Designing a nanobody against a YbjN domain-containing protein

How does a binder cover a surface where greasy side chains lie right beside positive charges? Burying nonpolar groups is generally favorable, but taking water away from a charge is costly unless a polar partner replaces it. This is the problem posed by a site on a YbjN domain-containing protein from Desulfovibrionaceae, and the binder here is a nanobody (VHH) of 122 residues.

Target sequence: MTIEQIFQLLQAEGYLPRLDDDGDIVFKAQGRHVFASAQEDDPDFMRFFLDLYIDAGETSKAALLQAANHAQRKLKCVKSMLLRSDEDGFLIRLSVELFTDMATLSRCATRCIDILCTATHSVQKSITNDEQD

Starting nanobody: QVQLVESGGGSVQPGGSLRLSCVVSGYTGSDYIFGWFRQVPGKGLEWVSGIDSNTGTTYYADSVKGRFTISQDNAKNTVYLQMNSLKPEDTAMYYCAADDFEDTDYESTNYWGKGTQVTVSS

Co-folded model of the target and the binder:
Amino acid sequence: MTIEQIFQLLQAEGYLPRLDDDGDIVFKAQGRHVFASAQEDDPDFMRFFLDLYIDAGETSKAALLQAANHAQRKLKCVKSMLLRSDEDGFLIRLSVELFTDMATLSRCATRCIDILCTATHSVQKSITNDEQD
Amino acid sequence: QVQLVESGGGSVQPGGSLRLSCVVSGYTGSDYIFGWFRQVPGKGLEWVSGIDSNTGTTYYADSVKGRFTISQDNAKNTVYLQMNSLKPEDTAMYYCAADDFEDTDYESTNYWGKGTQVTVSS
Repeated sequence: MTIEQIFQLLQAEGYLPRLDDDGDIVFKAQGRHVFASAQEDDPDFMRFFLDLYIDAGETSKAALLQAANHAQRKLKCVKSMLLRSDEDGFLIRLSVELFTDMATLSRCATRCIDILCTATHSVQKSITNDEQD
Repeated sequence: QVQLVESGGGSVQPGGSLRLSCVVSGYTGSDYIFGWFRQVPGKGLEWVSGIDSNTGTTYYADSVKGRFTISQDNAKNTVYLQMNSLKPEDTAMYYCAADDFEDTDYESTNYWGKGTQVTVSS
């Protein structure tokens, strides 16, 4: 499937997407800027993702990674990647990655987006509550 | 608070034309994406066309390409849908929608008008 097909699917689901400068889809869901991308050399693959920027004063690396692990344990299809860790803070990417076709994606896209938004909330809540489960 | 009011619907014979208007009111952010959707009784909502208010980029469903044109007039706070070469299959309730892209309130949703009826029949 192509970026154009995914874009049209999101419009059909009632989203109002646009393309960013990198050619990825960006749209708003549950107050968050969510991205969607396809891979030209793997037409069965797509992902929904977003990035969180967390100041170093809000959490430790260990607490952030534990919160991300907790979200992955509780929710289907969630992947997390710590993209940057330095003295200023952390950049973490949360994603829902799929091998799928347009028929299946049409049935599950909103659920995938909801899972991604739920995972994001779970990480943010865990950091602010400083909970160790 | 953003409000959308559609007008310009009506009855027309096949091959005719109509121009829908969506008047936007309220004082909110500056980065909007507008869309037209339609609903045929007994069927789900169908996306028709969209416009990015910042770039002017326009989008169309395959079923309307070459027949429909979306545009905006920022001085009048209005989004238009020019519908030419109308077919009976275009009969539906037409809705204008807007997304304030900069509004990141968790509870925010798209804004919707109440719709305007388009009927294409002999």

Residues are numbered sequentially along each chain, without an antibody numbering scheme. Every structure and every effect on binding below is computed by a predictive model, and none is measured.

The target presents a loop from Gly14 to Pro17, strands bearing Arg18, Val26, Phe27, Lys28 and His33, and a helix bearing Phe7 and Gln11. The nanobody meets them with its binding loops, CDR1, CDR2 and CDR3, and with part of its framework. Each mutant is made from and compared with the working design, the best nanobody so far, which at first is the starting sequence. All edits are to the binder.

1. Could Ala98Leu with Asp100Gly boost the binder's affinity for the target? Prediction: no, the pair likely reduces binding and is dropped. In CDR3, Ala98 grazes target Leu16 and Asp100 makes a backbone hydrogen bond to target Lys28. The mutant cannot be placed reliably on the target. Leucine may crowd the interface, or glycine may loosen the loop, but the two effects cannot be separated.

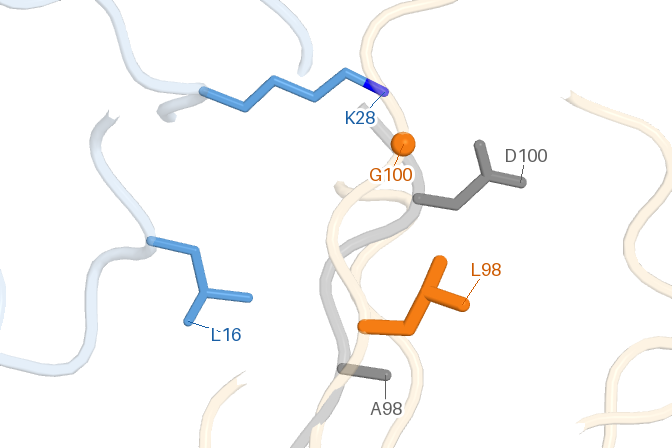
Ala98Leu and Asp100Gly beside target Leu16 and Lys28, with old side chains in gray, new ones in orange and target residues in blue. The close-ups each come from a single predicted structure, whose polar contacts are dashed; the discussion ignores those that don't recur across predictions.

2. Is Tyr106Glu an upgrade? Prediction: yes, an upgrade, and Glu106 enters the working design. The CDR3 tyrosine rests against target Gln30 and hydrogen bonds to it, whereas glutamate only brushes target Gln30, Gly31 and His121. These thinner contacts do not explain the gain, although a smaller, more easily hydrated side chain may suit this polar edge of the site.

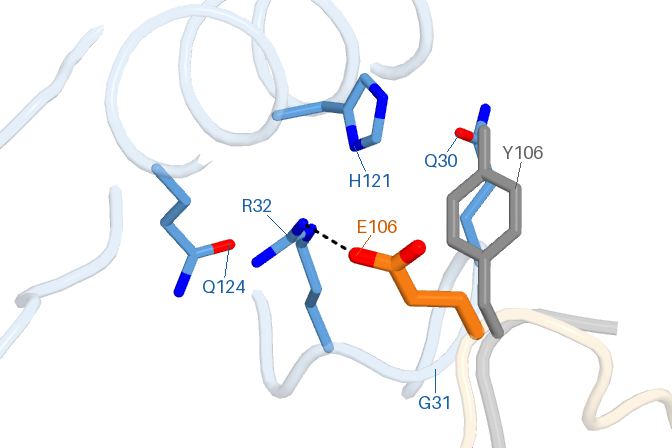
Tyr106Glu with target Gln30, Gly31, Arg32, His121 and Gln124.

3. Is Tyr32Ile affinity-enhancing, affinity-reducing or affinity-neutral? Prediction: affinity-reducing, so Tyr32 stays. This CDR1 tyrosine has only a glancing contact with target Arg18, and isoleucine has no consistent contact with the target. So little is lost directly that the cause may lie within the nanobody, where an aromatic ring could support CDR1 better than a branched aliphatic side chain.

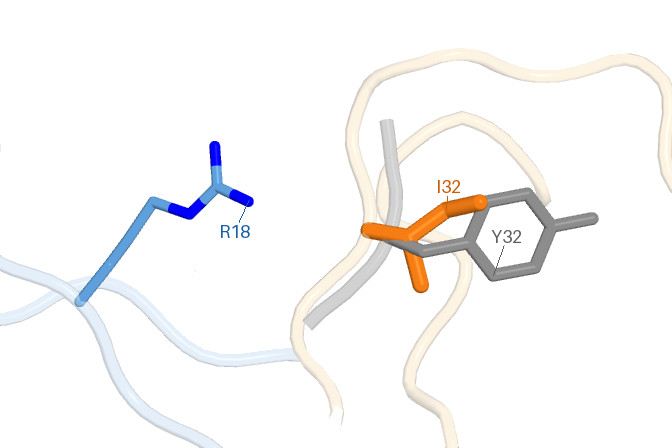
Tyr32Ile with target Arg18.

4. Could Ile33Val with Tyr59Trp strengthen binding? Prediction: yes, it likely boosts binding greatly, and both edits are carried forward. In CDR1, Val33 lies against target Leu16 and Arg18, as isoleucine does. In CDR2, Trp59 takes over the tyrosine's contact with target Phe7. CDR3 also adjusts: binder Asp99 gains hydrogen bonds to target His33 and the backbone of target Lys28, while binder Phe101, Asp103 and Asn110 lose theirs to target His33, Lys28 and Gly14, respectively. The smaller valine may allow a closer fit, and the broader indole may cover more nonpolar surface, but this mutant isolates neither edit.

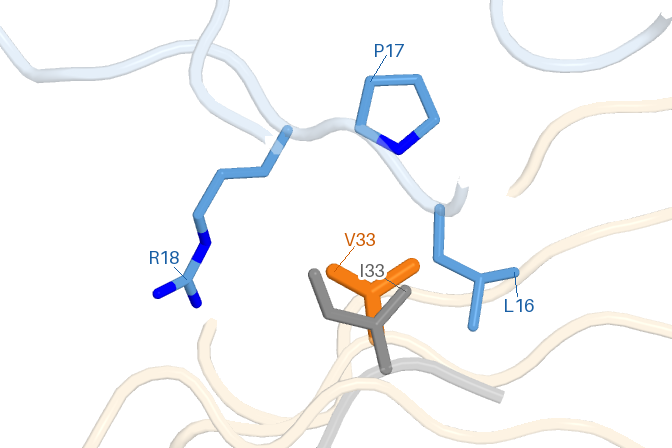
Ile33Val with target Leu16, Pro17 and Arg18.

5. Is Gly35Asp an upgrade? Prediction: no, a severe downgrade, and Gly35 is retained. This CDR1 glycine just reaches target Leu16, and with aspartate the model finds no convincing binding arrangement. A plausible reason is that a carboxylate is forced into a tight space beside a leucine, where it sheds water without gaining a partner.

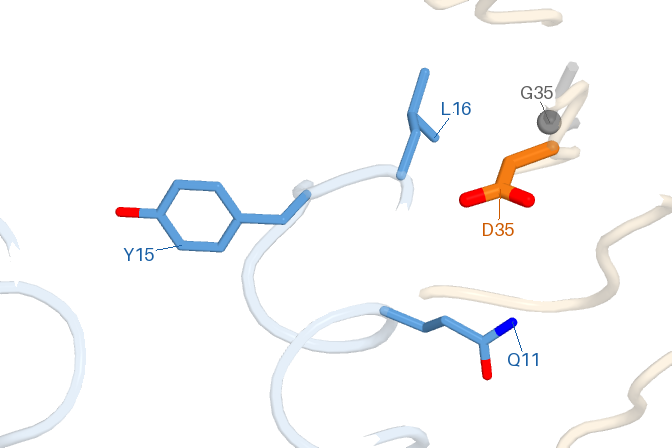
Gly35Asp with target Gln11, Tyr15 and Leu16.

6. How should Val33Tyr with Asp52Glu be categorized: affinity-enhancing, reducing or neutral? Prediction: strongly affinity-reducing, so neither edit is kept. Binder Val33 fits against target Leu16 and Arg18, while Asp52 in CDR2 forms a salt bridge with that same arginine. The mutant has no dependable placement from which to read new contacts. Both edits enlarge side chains around target Arg18, so crowding or a misaligned charge pair could be responsible.

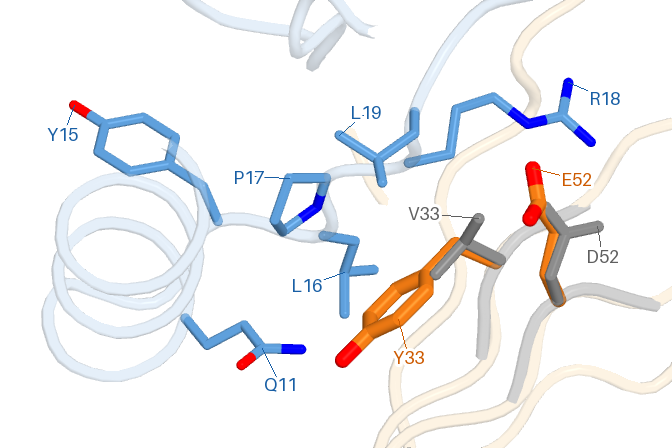
Val33Tyr and Asp52Glu laid onto the working design's pose, with target Gln11, Tyr15, Leu16, Pro17, Arg18 and Leu19.

7. Could Val33Phe with Ser108His raise affinity? Prediction: no, it likely reduces binding sharply, and the pair is discarded. The edits replace the valine lying on target Leu16 and Arg18 and a CDR3 serine that hydrogen bonds to target Lys28. How the mutant would sit on the target is uncertain. Another poor result with a ring at binder position 33 suggests limited room there, though the histidine may share the blame.

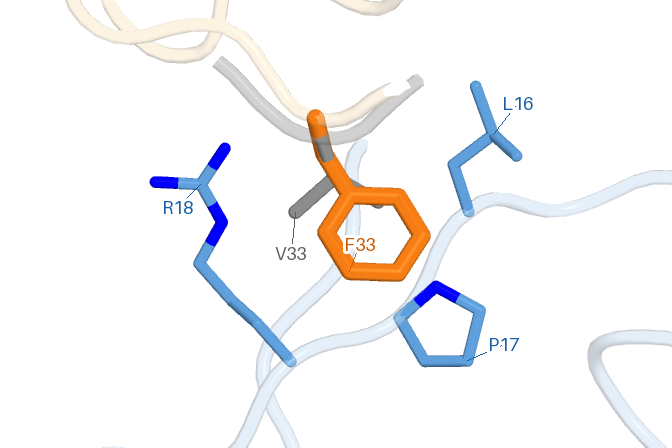
Val33Phe with target Leu16, Pro17 and Arg18.

8. Is Phe101Arg an upgrade? Prediction: no, a downgrade, so Phe101 stays. This CDR3 ring spreads across target Arg18, Val26, Phe27 and His33. Arginine keeps only the contact with target Arg18 and brings its own positive charge close to it. Lost packing on the strands and repulsion between like charges probably both contribute.

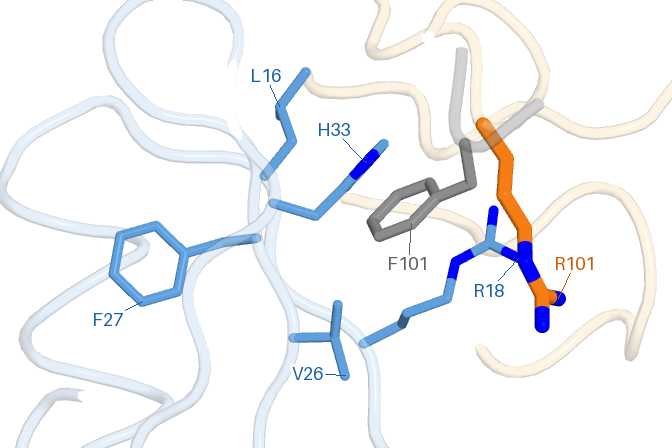
Phe101Arg with target Leu16, Arg18, Val26, Phe27 and His33.

9. Does Phe101Asp count as affinity-enhancing, reducing or neutral? Prediction: affinity-reducing, and Phe101 again stays. Aspartate forms a salt bridge with target Arg18 but gives up the ring's packing. Binder Asp31 and Asp52 lose their own bridges to that arginine. The bridge to target Lys28 passes from binder Asp99 to Asp100, which also gains a backbone hydrogen bond to target His33. The new charge pair thus seems to displace existing ones. Since either charge fares worse at position 101, the ring's coverage of the strands is probably what matters.

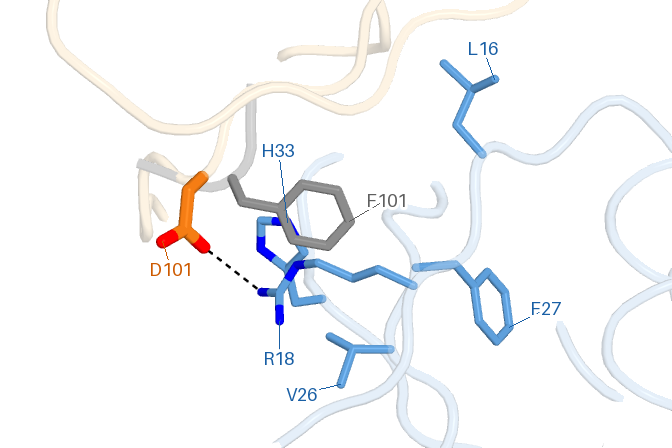
Phe101Asp with target Leu16, Arg18, Val26, Phe27 and His33.

10. Could Asp105Lys boost binding? Prediction: no, binding likely stays level, and the working design keeps Asp105. Either residue at this CDR3 position only skims target Gly31. Tolerance of a full charge reversal suggests that the side chain mostly faces water.

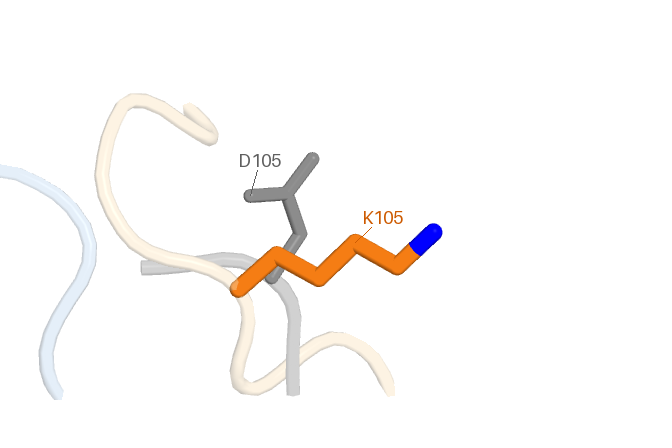
Asp105Lys, with no target residue near enough to be drawn.

11. Is Asp31Lys with Val33Phe an upgrade? Prediction: no, a large downgrade, and both edits are dropped. In CDR1, Asp31 forms a salt bridge with target Arg18, and Val33 sits against target Leu16 and Arg18. No trustworthy complex emerges for the mutant. Lysine could turn attraction into repulsion, and phenylalanine could overfill the space. Every mutant with an aromatic residue at position 33 has fared far worse, but each carries a second edit.

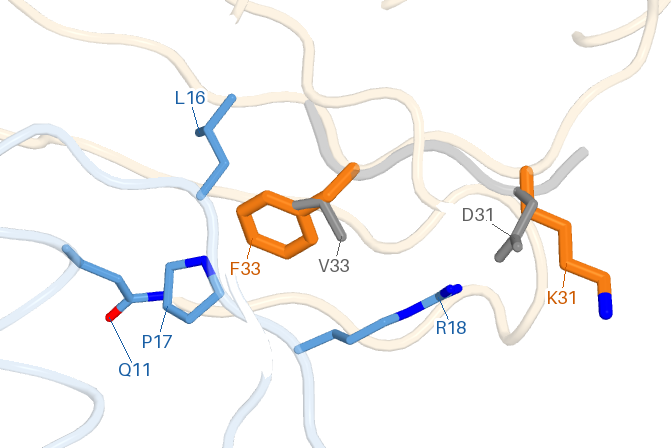
Asp31Lys and Val33Phe laid onto the working design's pose, with target Gln11, Leu16, Pro17 and Arg18.

12. Which describes Asn110Arg: affinity-enhancing, reducing or neutral? Prediction: strongly affinity-enhancing, and Arg110 joins the working design. The CDR3 asparagine only lightly touches target Leu16 and Lys28. Arginine lies along that leucine and hydrogen bonds to the backbone of target Gly14. Its long hydrocarbon stem and hydrogen-donating tip plausibly suit a loop that offers both a greasy side chain and backbone carbonyls.

The effects spread through CDR3. Binder Phe101 gains contact with target Lys28 and recovers its backbone hydrogen bond to target His33, and binder Glu106 settles against target Arg32. Meanwhile, binder Asp99 loses its salt bridge to target Lys28 and its hydrogen bonds to target Lys28 and His33. Part of the gain may come from this reseating of the loop.

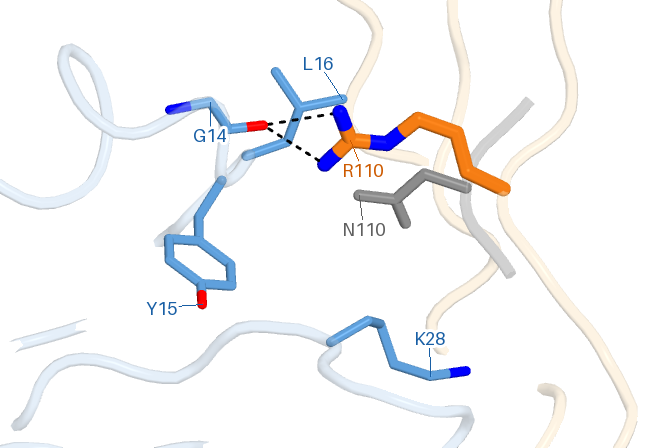
Asn110Arg with target Gly14, Tyr15, Leu16 and Lys28.

13. Is Trp59Tyr an upgrade? Prediction: no, more of a sidegrade, so Trp59 remains. Both rings lean on Phe7 and Gln11 of the target helix, and either seems large enough for the job. This reversal hints that Ile33Val supplies much of the gain in mutant 4, although the comparison is now made with Arg110 present.

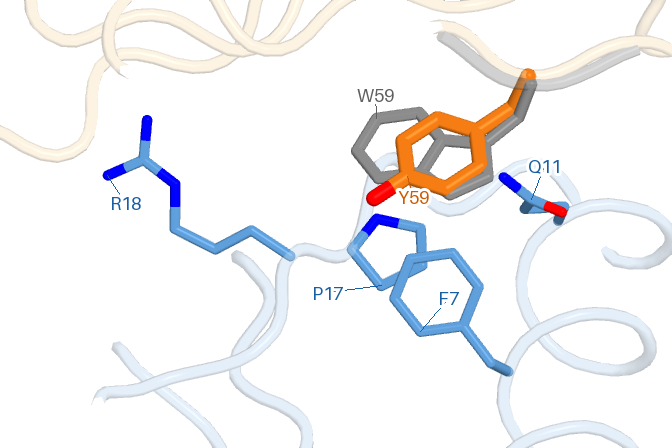
Trp59Tyr with target Phe7, Gln11, Pro17 and Arg18.

14. Could Phe101Tyr with Glu106Thr improve affinity? Prediction: no, binding likely stays level, and neither edit is adopted. Tyr101 preserves the ring's contacts with target Arg18, Val26, Phe27, Lys28 and His33. It adds hydrogen bonds to the backbone of target Leu16 and Val26 but lacks the backbone bond to target His33. Thr106 merely grazes target Gly31, giving up the packing and salt bridge that Glu106 now makes with target Arg32. The edits may each be neutral, or a gain may cancel a loss.

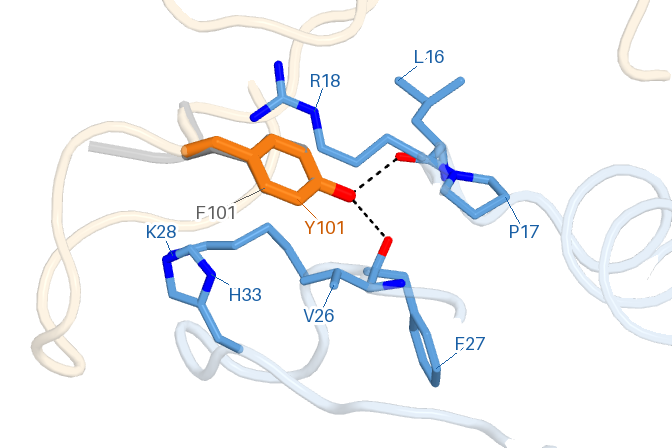
Phe101Tyr with target Leu16, Pro17, Arg18, Val26, Phe27, Lys28 and His33.

15. Is Asp103Glu affinity-enhancing, reducing or neutral? Prediction: affinity-neutral, so Asp103 stays. In the current working design, this CDR3 aspartate again has a backbone hydrogen bond to target Lys28. The longer glutamate keeps the charge but makes only faint contact with target Lys28 and His33, which suggests that the bond contributes little.

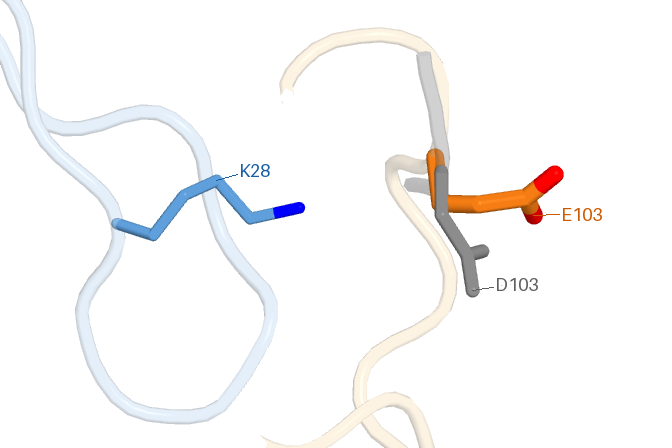
Asp103Glu with target Lys28.

16. Could Asp99Gly with Ser108Tyr boost binding? Prediction: no, it likely reduces binding greatly, and the pair is set aside. In CDR3, Asp99 presses against target Leu16 and Lys28, whereas glycine hardly reaches the leucine. Position 108 trades a marginal contact with target Gly31 for one with target Lys28. Binder Arg110 gains packing against target Gly14 and Tyr15, but binder Trp59 loses its contact with target Gln11, and binder Glu106 loses its packing and salt bridge with target Arg32. Glycine may leave a gap and slacken the loop, or the bulky tyrosine may displace it.

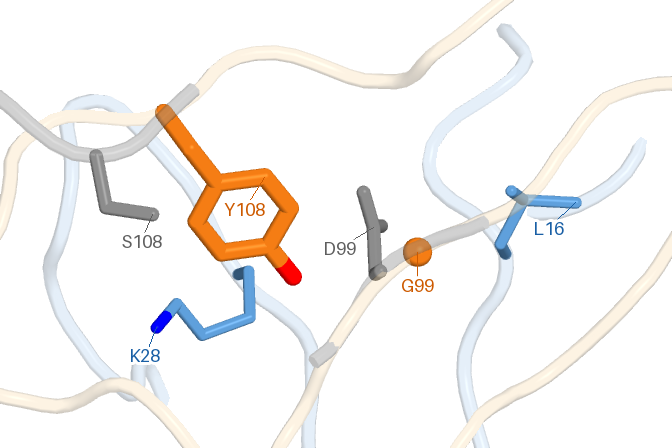
Asp99Gly and Ser108Tyr with target Leu16 and Lys28.

17. Is Tyr32Trp with Phe34Leu an upgrade? Prediction: no, a sidegrade, leaving the working design unchanged. Before and after, these CDR1 positions make only slight contact, 32 with target Arg18 and 34 with target Leu16. Set beside Tyr32Ile, the result fits the idea that position 32 benefits from an aromatic ring, though tryptophan is not tested alone.

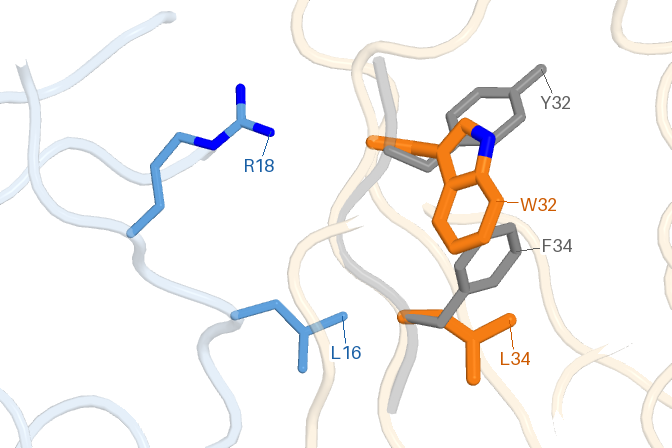
Tyr32Trp and Phe34Leu with target Leu16 and Arg18.

The best design overall is mutant 12, which carries Ile33Val, Tyr59Trp, Tyr106Glu and Asn110Arg. It is predicted to bind far better than the starting nanobody, and its interface is modelled with confidence.

Final nanobody: QVQLVESGGGSVQPGGSLRLSCVVSGYTGSDYVFGWFRQVPGKGLEWVSGIDSNTGTTWYADSVKGRFTISQDNAKNTVYLQMNSLKPEDTAMYYCAADDFEDTDEESTRYWGKGTQVTVSS

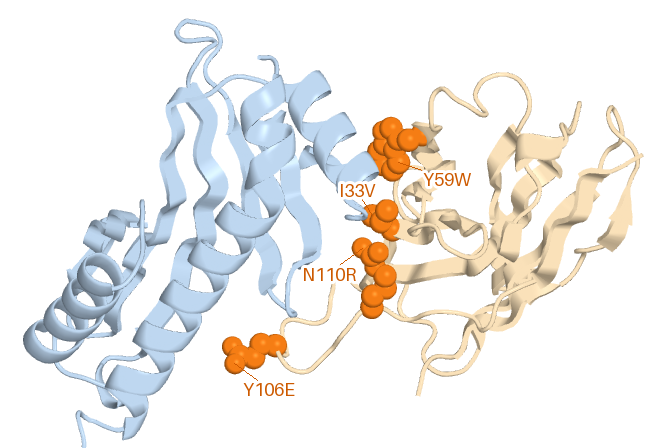
The whole final complex, with the target in pale blue, the binder in pale orange and the side chains that differ from the start as orange spheres.

What, then, does this target want from a binder? The predictions favor close packing around target Leu16, supplied by binder Val33, Asp99, Arg110 and framework Phe37. Arginine at 110, which also reaches the backbone of target Gly14, gives the clearest gain from a single edit. They favor acidic partners for target Arg18 at binder positions 31 and 52, and an aromatic ring at 101 across the target strands. Against the target helix, either tryptophan or tyrosine serves at binder position 59, alongside framework Trp47. Glutamate is preferred to tyrosine at 106, near target Arg32, and a ring appears useful at binder position 32. Positions 103 and 105 tolerate the changes tried.

The predictions disfavor a charge at binder position 101, aspartate in place of Gly35 and isoleucine at 32. On the less certain evidence of paired edits, they also argue against large rings at 33 or 108, lysine at 31, a longer acid at 52, leucine at 98 and glycine at 99 or 100.